# A nanobody against the prophage CP4-57 regulatory protein AlpA

The target is the prophage CP4-57 regulatory protein (AlpA) from Paracoccaceae.

Target sequence: MTASSTAVYLSVGQVAERYGVSTDSIWRWKRDGEFPAPVRVGPNCTRWRMSDLIEHESQLQACFVFSVGLSMAA

Starting nanobody (VHH), numbered sequentially along the chain: QVQLQESGGGLVQPGGSLRLSCAASGSISFMLVAGWYRQVPGKERELVATILGSSRTDFADSARGRFTISRGNAKNTVYLQMNNLKPEDTAVYYCWSRFLDYDGRATWGQGTQVTVSS

A model of the two together, with the target as the first chain:
């Protein structure tokens, strides 16, 4: 197993800033099941793992390209 | 360098509709997240609607049920359909986006005026 020497974790506020939305939007997206779940990184400390966000972003790009191609090919 | 161009603003009567468009140009990658903010003079810029990827949408409470956000068939275009417009919707509407490979930085448009008045 290869592990990064530094893991990056984001608060809900930092995630909201990344996507330019309110923190309420981040919690709604998570609740709706189409957003990476946070992890507990310490007592009373819930964060999003940056690697999960990056993976999600890559998947969104792939899904969009596929959807546009299907729609246009129809 | 990426630029965003808004269009579709204008004057409309209460209860009317407008469709705002935002097209990205320049050295473009995937528009990961896009949204619309609005600003009334003397107030802070307010989130109106956001789309993440192609299908995850969200709206401010004031817009929910009246506005729709979508992406166009051409890549890097986003639309805001505004229905049942009210005088309090009068503002400058700004498109913004974050592109996947653009160092995570957001890009803003110049804004388009929407005026709802009888």
């Amino acid at each position: 197993m290869t592990a990064s020497s530094t893991a990056v974790y984001l608060s809900v506020g930092q995630v909201a800033e990344r996507y330019g939305v309110s923190t309420d939007s981040i919690w709604r997206w998570k609740r709706d099941g189409e957003f990476p779940a946070p992890v507990r990184v310490g007592p009373n400390c819930t964060r999003w793992r940056m690697s999960d966000l990056i993976e999600h972003e890559s998947q969104l790009q792939a899904c969009f390209v596929f959807s546009v191609g299907l729609s246009m090919a129809a | 360098q990426v630029q965003l161009q808004e269009s579709g603003g204008g004057l409309v009567q209460p209860g009317g509709s407008l469709r705002l468009s935002c097209a990205a140009s320049g050295s473009i990658s995937f528009m990961l997240v896009a949204g619309w903010y609005r600003q009334v003079p003397g107030k802070e810029r307010e989130l109106v609607a956001t789309i993440l990827g192609s299908s995850r949408t969200d709206f401010a409470d004031s817009a929910r049920g009246r506005f729709t956000i979508s992406r166009g068939n051409a890549k890097n275009t986003v639309y805001l359909q505004m229905n049942n417009l009210k005088p309090e919707d009068t503002a400058v509407y700004y498109c913004w986006s974050r592109f996947l490979d653009y160092d995570g930085r957001a890009t803003w448009g110049q804004g388009t005026q929407v005026t709802v008045s009888s």

All structures and effects on binding here are computed predictions, not measurements.

## The CDR loops around target R18 and Y19

Trial 1 makes R98->S in the binder's CDR3, and in a word the predicted result is worse. R98 lies against target R18 and hydrogen-bonds to its backbone, while the serine variant cannot be placed reliably on the target. Serine is probably too short to reach. The starting design remains the incumbent.

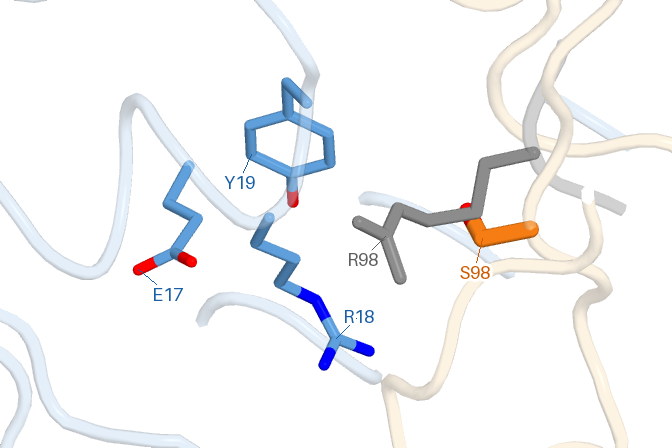
R98->S near target E17, R18 and Y19, with the old side chain gray, the new one orange and target residues blue. These views use one predicted model apiece and draw its polar contacts as dashes; the description keeps to bonds found in a majority of the models.

Trial 2 introduces L52->Y, G53->N and T57->S in CDR2, plus R98->K, and what we get is a predicted decline in binding. Binder L52 sits among target Y19, W29 and L60, whereas G53 and T57 only graze the target. The variant has no dependable pose. Tyrosine may crowd the leucine's hydrophobic site, but no substitution can be blamed individually.

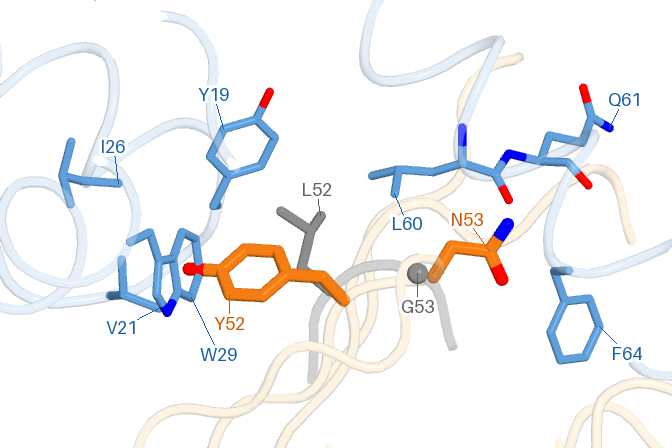
L52->Y and G53->N, overlaid on the earlier pose, near target Y19, W29 and L60.

In trial 3, F30->T and L32->R in CDR1, with T50->P and R56->S in CDR2, are expected to make a looser binder than the incumbent. Binder F30 and L32 cover a target helix from E57 to F64, T50 meets target V21, and R56 meets target W29 and E34. No convincing complex emerges, perhaps because hydrophobic cover is lost or proline distorts the backbone.

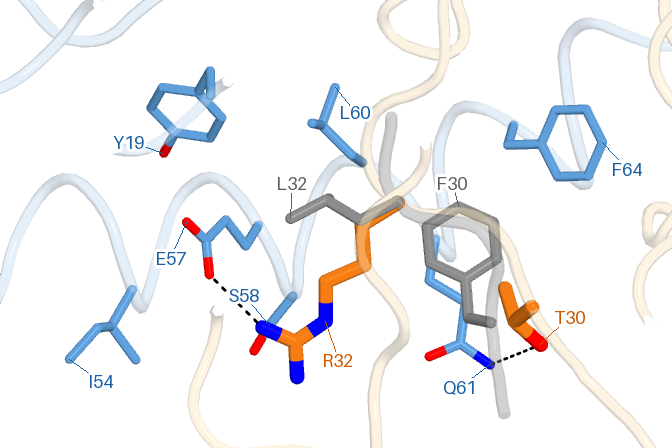
L32->R and F30->T near target E57, L60, Q61 and F64.

The takeaway for trial 4, T50->K, is that predicted binding holds steady. Lysine keeps the contact with target V21 and hydrogen-bonds to the backbone of target G20, while binder T57 gains a backbone bond to target W29. However, binder W96 leaves target Y19 and G20, and binder R98 stops resting against target R18. Gains and losses seem to cancel, and T50 stays.

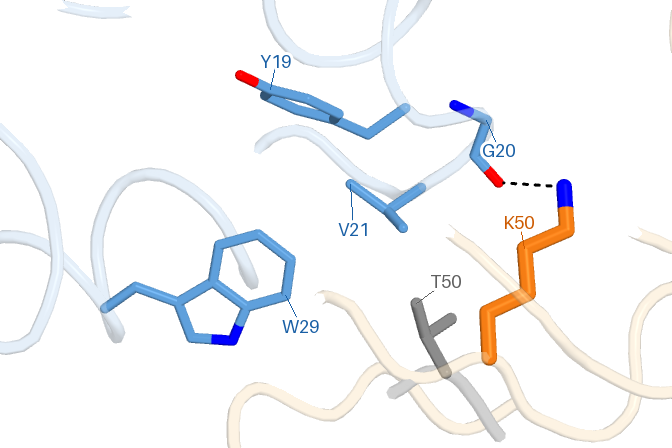
T50->K near target Y19, G20 and V21.

Trial 5 combines F30->W, G53->R, D58->R and R98->I, and the computed verdict is worse. The variant finds no reliable placement. It enlarges two side chains facing the target helix and replaces both D58, which hydrogen-bonds to target S25, and R98, which bonds to the backbone of target R18. Any of these could be responsible.

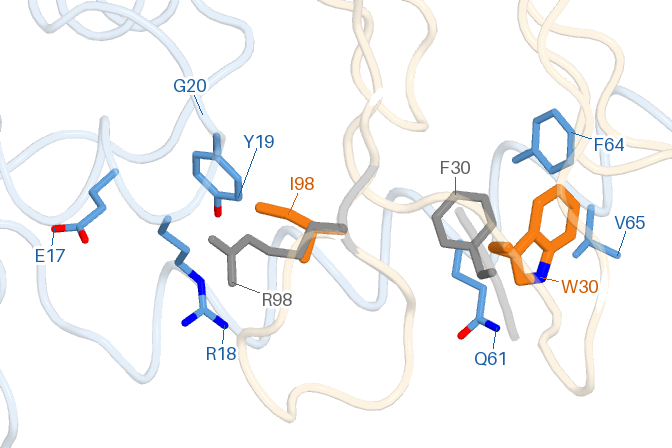
F30->W and R98->I, overlaid on the earlier pose, with target R18, Q61 and F64.

## CDR2 beside target W29 and F64

Introduce S55->T in trial 6, and we get essentially no shift in predicted binding. Neither residue makes a lasting contact with the target, so the extra methyl group presumably has nothing to act on. S55 stays.

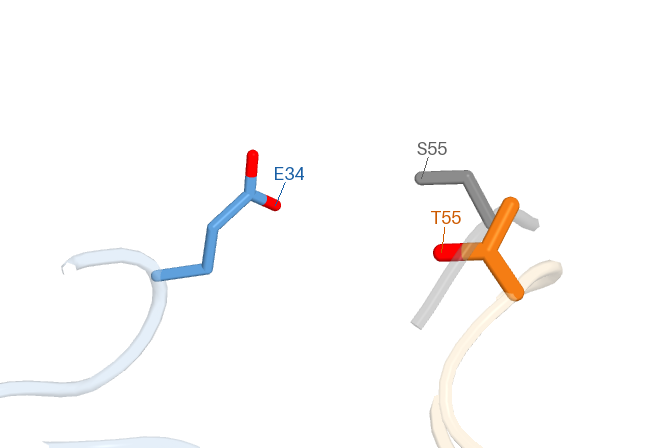
S55->T with target E34.

In trial 7, R56->M is predicted to make a tighter binder than the incumbent. Methionine keeps arginine's contacts with target W29 and E34 and also reaches target H56 and L60. Next door, binder T57 gains a backbone hydrogen bond to target W29. A flexible, uncharged chain apparently suits this largely nonpolar site better than arginine does, despite the nearby glutamate. This variant becomes the incumbent.

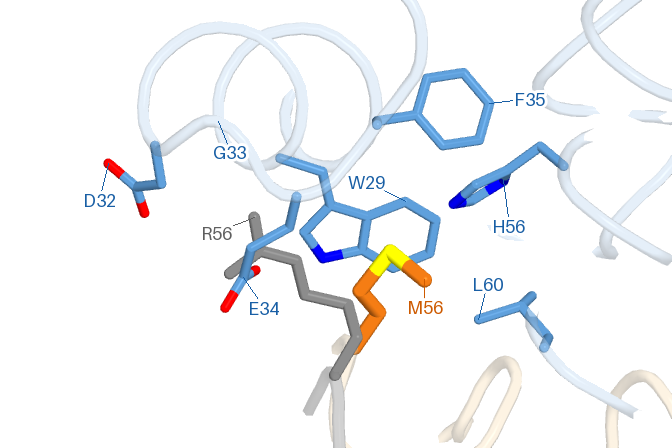
R56->M among target W29, E34, H56 and L60.

For trial 8, S54->E, the takeaway is that computed binding stays about level. Serine only brushes target F64, and the longer glutamate hydrogen-bonds to target S67. Meanwhile, binder R98 loses its close packing with target R18. A new hydrogen bond need not bring a net gain, and the incumbent stands.

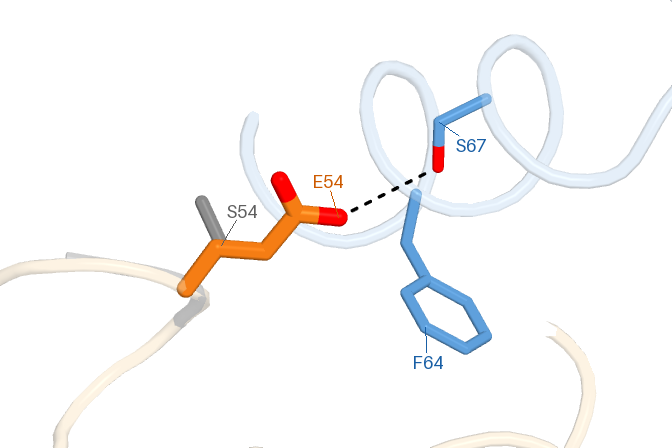
S54->E near target F64 and S67.

## CDR1 and CDR2 along the target helix and the G20 loop

Trial 9 makes F30->G, V33->F, T50->N and Y102->D, and the prediction, in short, is far worse. In the incumbent, V33 touches target Y19, T50 meets target V21 and the G20 backbone, and CDR3's Y102 has no stable contact. The variant's pose is unresolved. Removing the ring at 30 and forcing one in at 33 are both plausible causes.

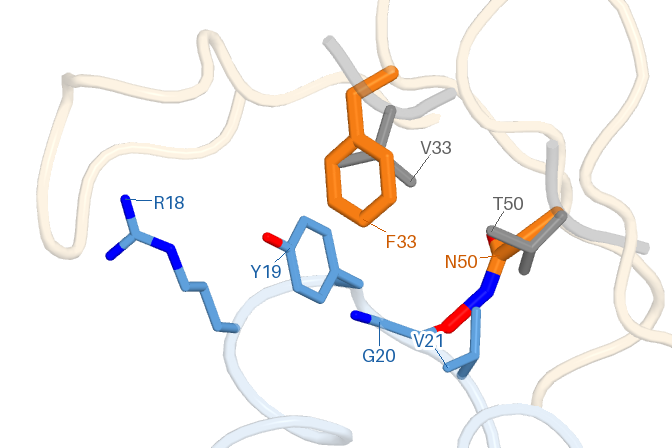
T50->N and V33->F near target Y19, G20 and V21.

Introduce F30->S alone in trial 10, and the result is a steep decline in predicted binding. Phenylalanine lies across target L60, Q61 and F64, whereas serine merely skims the last two. A new contact between binder L32 and target Y19 does not compensate. The ring's broad nonpolar surface appears important, consistent with the earlier threonine and glycine variants.

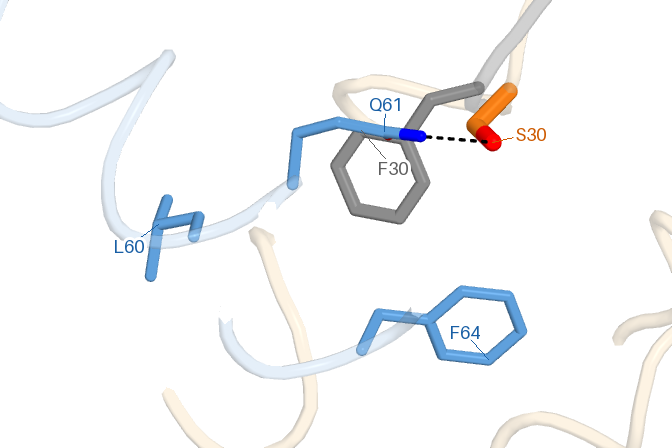
F30->S beside target L60, Q61 and F64.

In trial 11, T57->S is expected to give a looser binder than the incumbent. Both residues form backbone hydrogen bonds to target R28 and W29, so the contacts do not explain the loss. One possibility is that a beta-branched side chain such as threonine's helps keep this stretch of CDR2 extended.

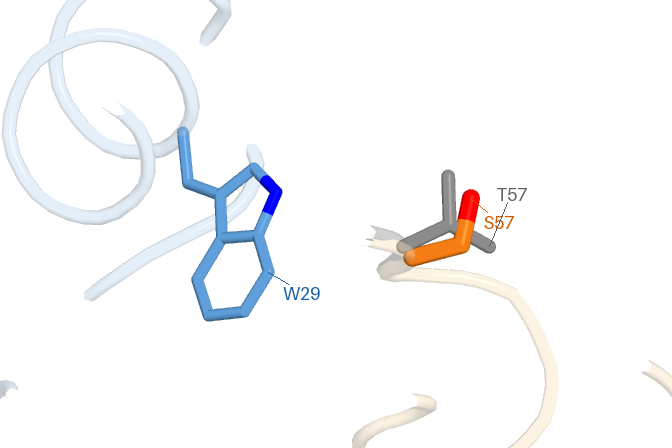
T57->S beside target W29.

The takeaway for trial 12, S54->L, is that modelled binding holds steady. Leucine settles against target F64, which serine hardly reaches, while binder R98 eases away from target R18. As with glutamate, an added contact here brings no clear benefit, and the incumbent is unchanged.

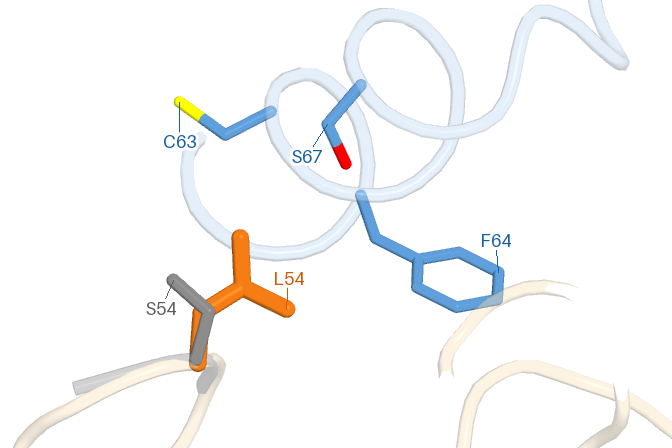
S54->L near target C63, F64 and S67.

## Target Y19 and the helix face at E57

Trial 13 combines V33->S, S54->E, T57->I and L100->Y, and in a word the predicted result is better. Binder S33 still touches target Y19 and now hydrogen-bonds to its backbone, and E54 bonds to target S67. Binder I57 retains the backbone bond to target R28, though not to W29. In CDR3, Y100 adds target S58 to leucine's contacts with target E57 and Q61.

Elsewhere, framework Y37 gains a hydrogen bond to the target G20 backbone and framework L47 meets target V21. Better pairing with exposed backbone and wider cover of the helix may both contribute, but no substitution earns individual credit, and S54->E was neutral alone. All four pass into the new incumbent.

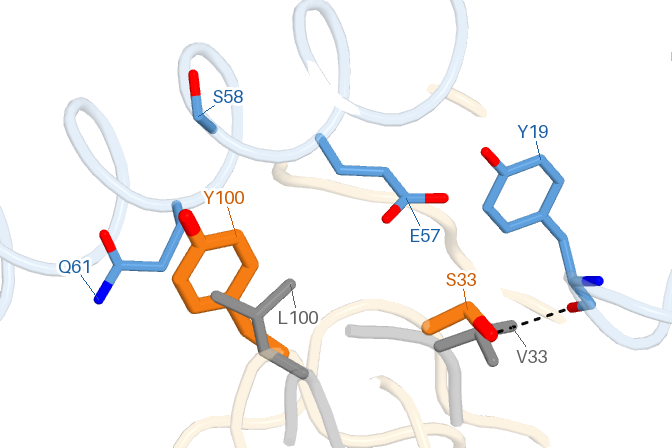
L100->Y and V33->S with target Y19, E57, S58 and Q61.

Introduce S33->V, M56->R, I57->T and Y100->L in trial 14, and predicted binding falls sharply. These reversions leave only E54 differing from the start. Valine cannot make serine's bond to target Y19, arginine gives up target H56 and L60, threonine only grazes target R28 and W29, and leucine loses target S58. Arginine's new bond to the target E34 backbone evidently does not make up the difference.

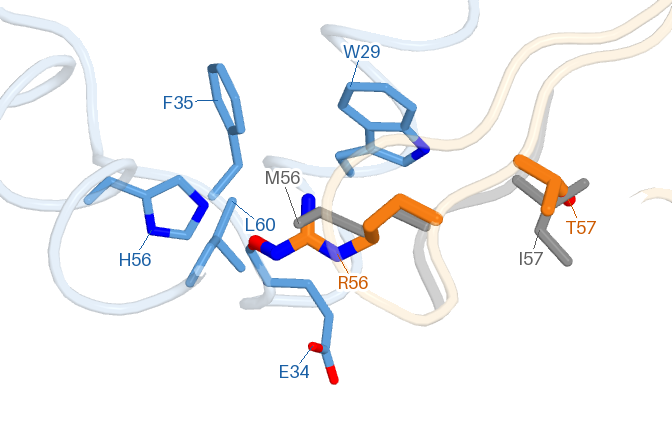
M56->R and I57->T near target W29, E34, H56 and L60.

In trial 15, E54->S, I57->T, R98->D and Y100->L are predicted to make a much looser binder than the incumbent. Aspartate might seem a natural partner for target R18, but it scarcely reaches it, and arginine's bond to that backbone disappears. Reach may matter more than charge here. The variant also loses contacts with target G20, S58, L60 and S67, so the cause cannot be isolated.

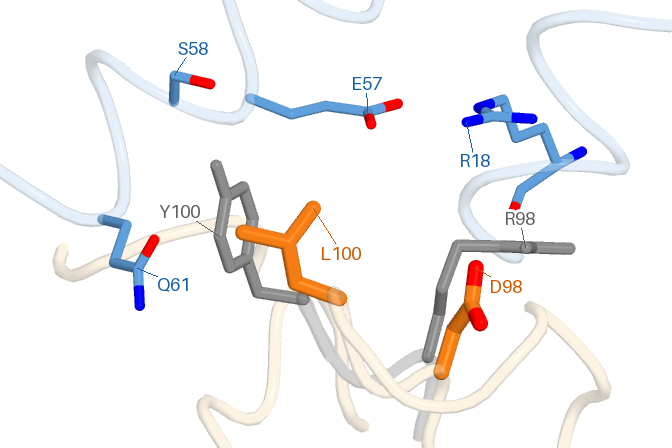
Y100->L and R98->D with target R18, E57, S58 and Q61.

## The surface around target Y19, S25 and W29

The takeaway for trial 16, with L32->R, M56->F, D58->N and Y100->R, is that predicted binding deteriorates greatly. Binder L32 spans target Y19, E57 and L60, and D58 hydrogen-bonds to target S22 and S25. The variant cannot be positioned with confidence. A charge on L32's nonpolar site, or a rigid ring replacing the pliable methionine, could be at fault.

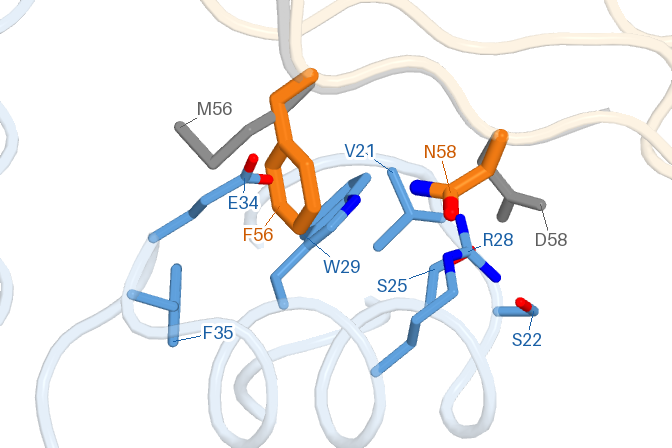
M56->F and D58->N, overlaid on the earlier pose, near target S22, S25, W29 and E34.

Trial 17 makes L32->T, L52->F, D58->M and Y100->S, and the computed verdict is far worse. Again there is no trustworthy pose. Threonine and serine offer less surface to the target helix, phenylalanine may crowd target Y19 and W29, and methionine is poorly suited to bonding with target S22 and S25. These effects cannot be separated.

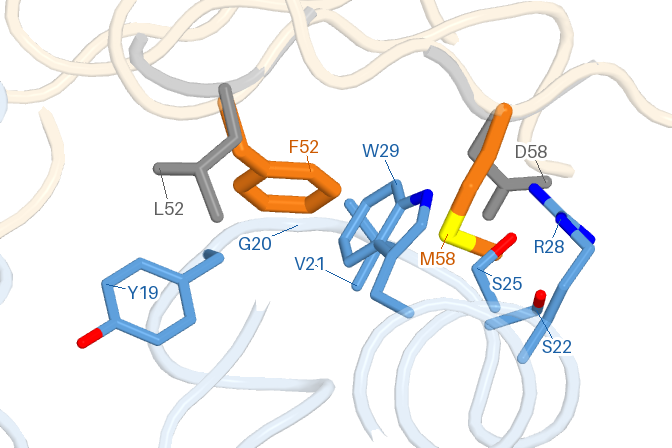
D58->M and L52->F, overlaid on the earlier pose, near target Y19, S22, S25 and W29.

Introduce L32->S, S33->R, L52->K and R98->Y in trial 18, and we get a large decline in predicted binding. In the incumbent, binder L32, S33 and L52 all converge on target Y19, with R98 at the neighboring target R18. The variant has no settled pose, plausibly because long, charged side chains fit badly around that ring.

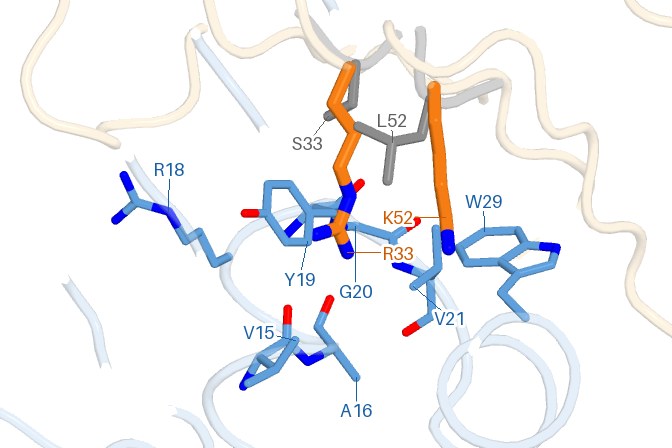
L52->K and S33->R, overlaid on the earlier pose, near target R18, Y19 and W29.

In trial 19, D58->S is expected to leave the binder neither tighter nor looser than the incumbent. Serine preserves the hydrogen bonds to target S22 and S25 and the contacts with target V21 and W29, although binder M56 slips off target L60. This suggests that a small hydrogen-bonding side chain suffices without a negative charge. D58 stays.

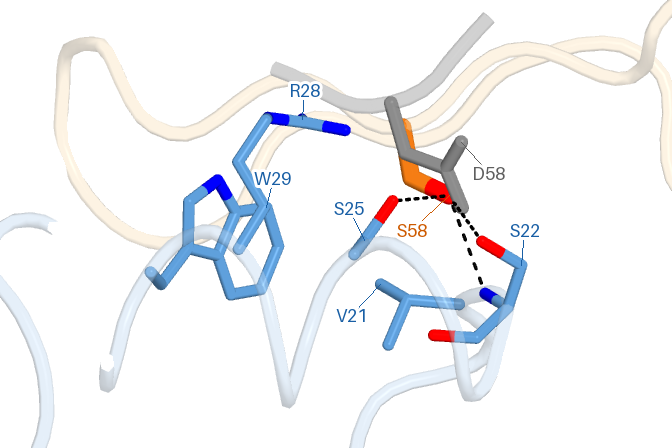
D58->S near target V21, S22, S25 and W29.

## The whole interface

The best design overall is that of trial 13, carrying V33->S, S54->E, R56->M, T57->I and L100->Y. Its predicted binding is far better than the starting design's, although the modelled interface is only moderately certain.

Final sequence: QVQLQESGGGLVQPGGSLRLSCAASGSISFMLSAGWYRQVPGKERELVATILGESMIDFADSARGRFTISRGNAKNTVYLQMNNLKPEDTAVYYCWSRFYDYDGRATWGQGTQVTVSS

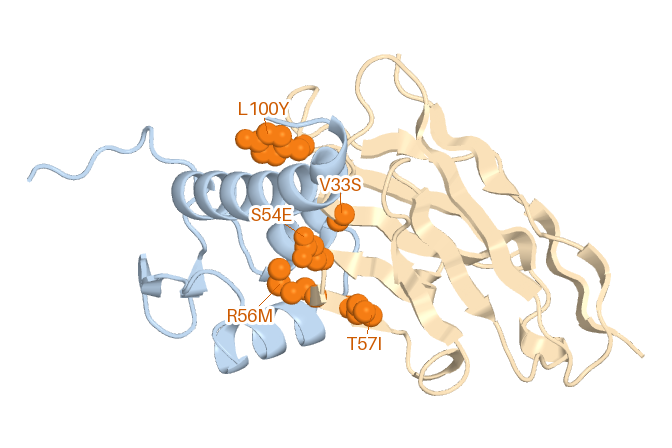
The final complex, with the target pale blue, the binder pale orange and side chains that differ from the start as orange spheres.

The predictions favor nonpolar cover of target Y19, W29, L60 and F64. The clearest evidence supports phenylalanine at binder position 30, which meets target F64 and V65 in the final model, and methionine at 56. Leucines at 32 and 52 and tyrosine at 100 complete this cover, though they are only ever changed alongside other residues.

Around target residues 18 to 25, the predictions favor hydrogen bonding, much of it to backbone. Binder position 98 wants its long arginine despite the like charge of target R18, and 58 accepts aspartate or serine. Serine at 33 and isoleucine at 57 are supported only as part of a combination. Binder Y37, L47, T50 and W96 line the target's G20 loop, while positions 54 and 55 tolerate the changes tried and 50 tolerates lysine.

The predictions argue against serine at binder positions 30, 57 or 98, and against returning to arginine at 56. More tentatively, they discourage charged or bulkier side chains at 32, 33 and 52, and replacing several central contact residues at once.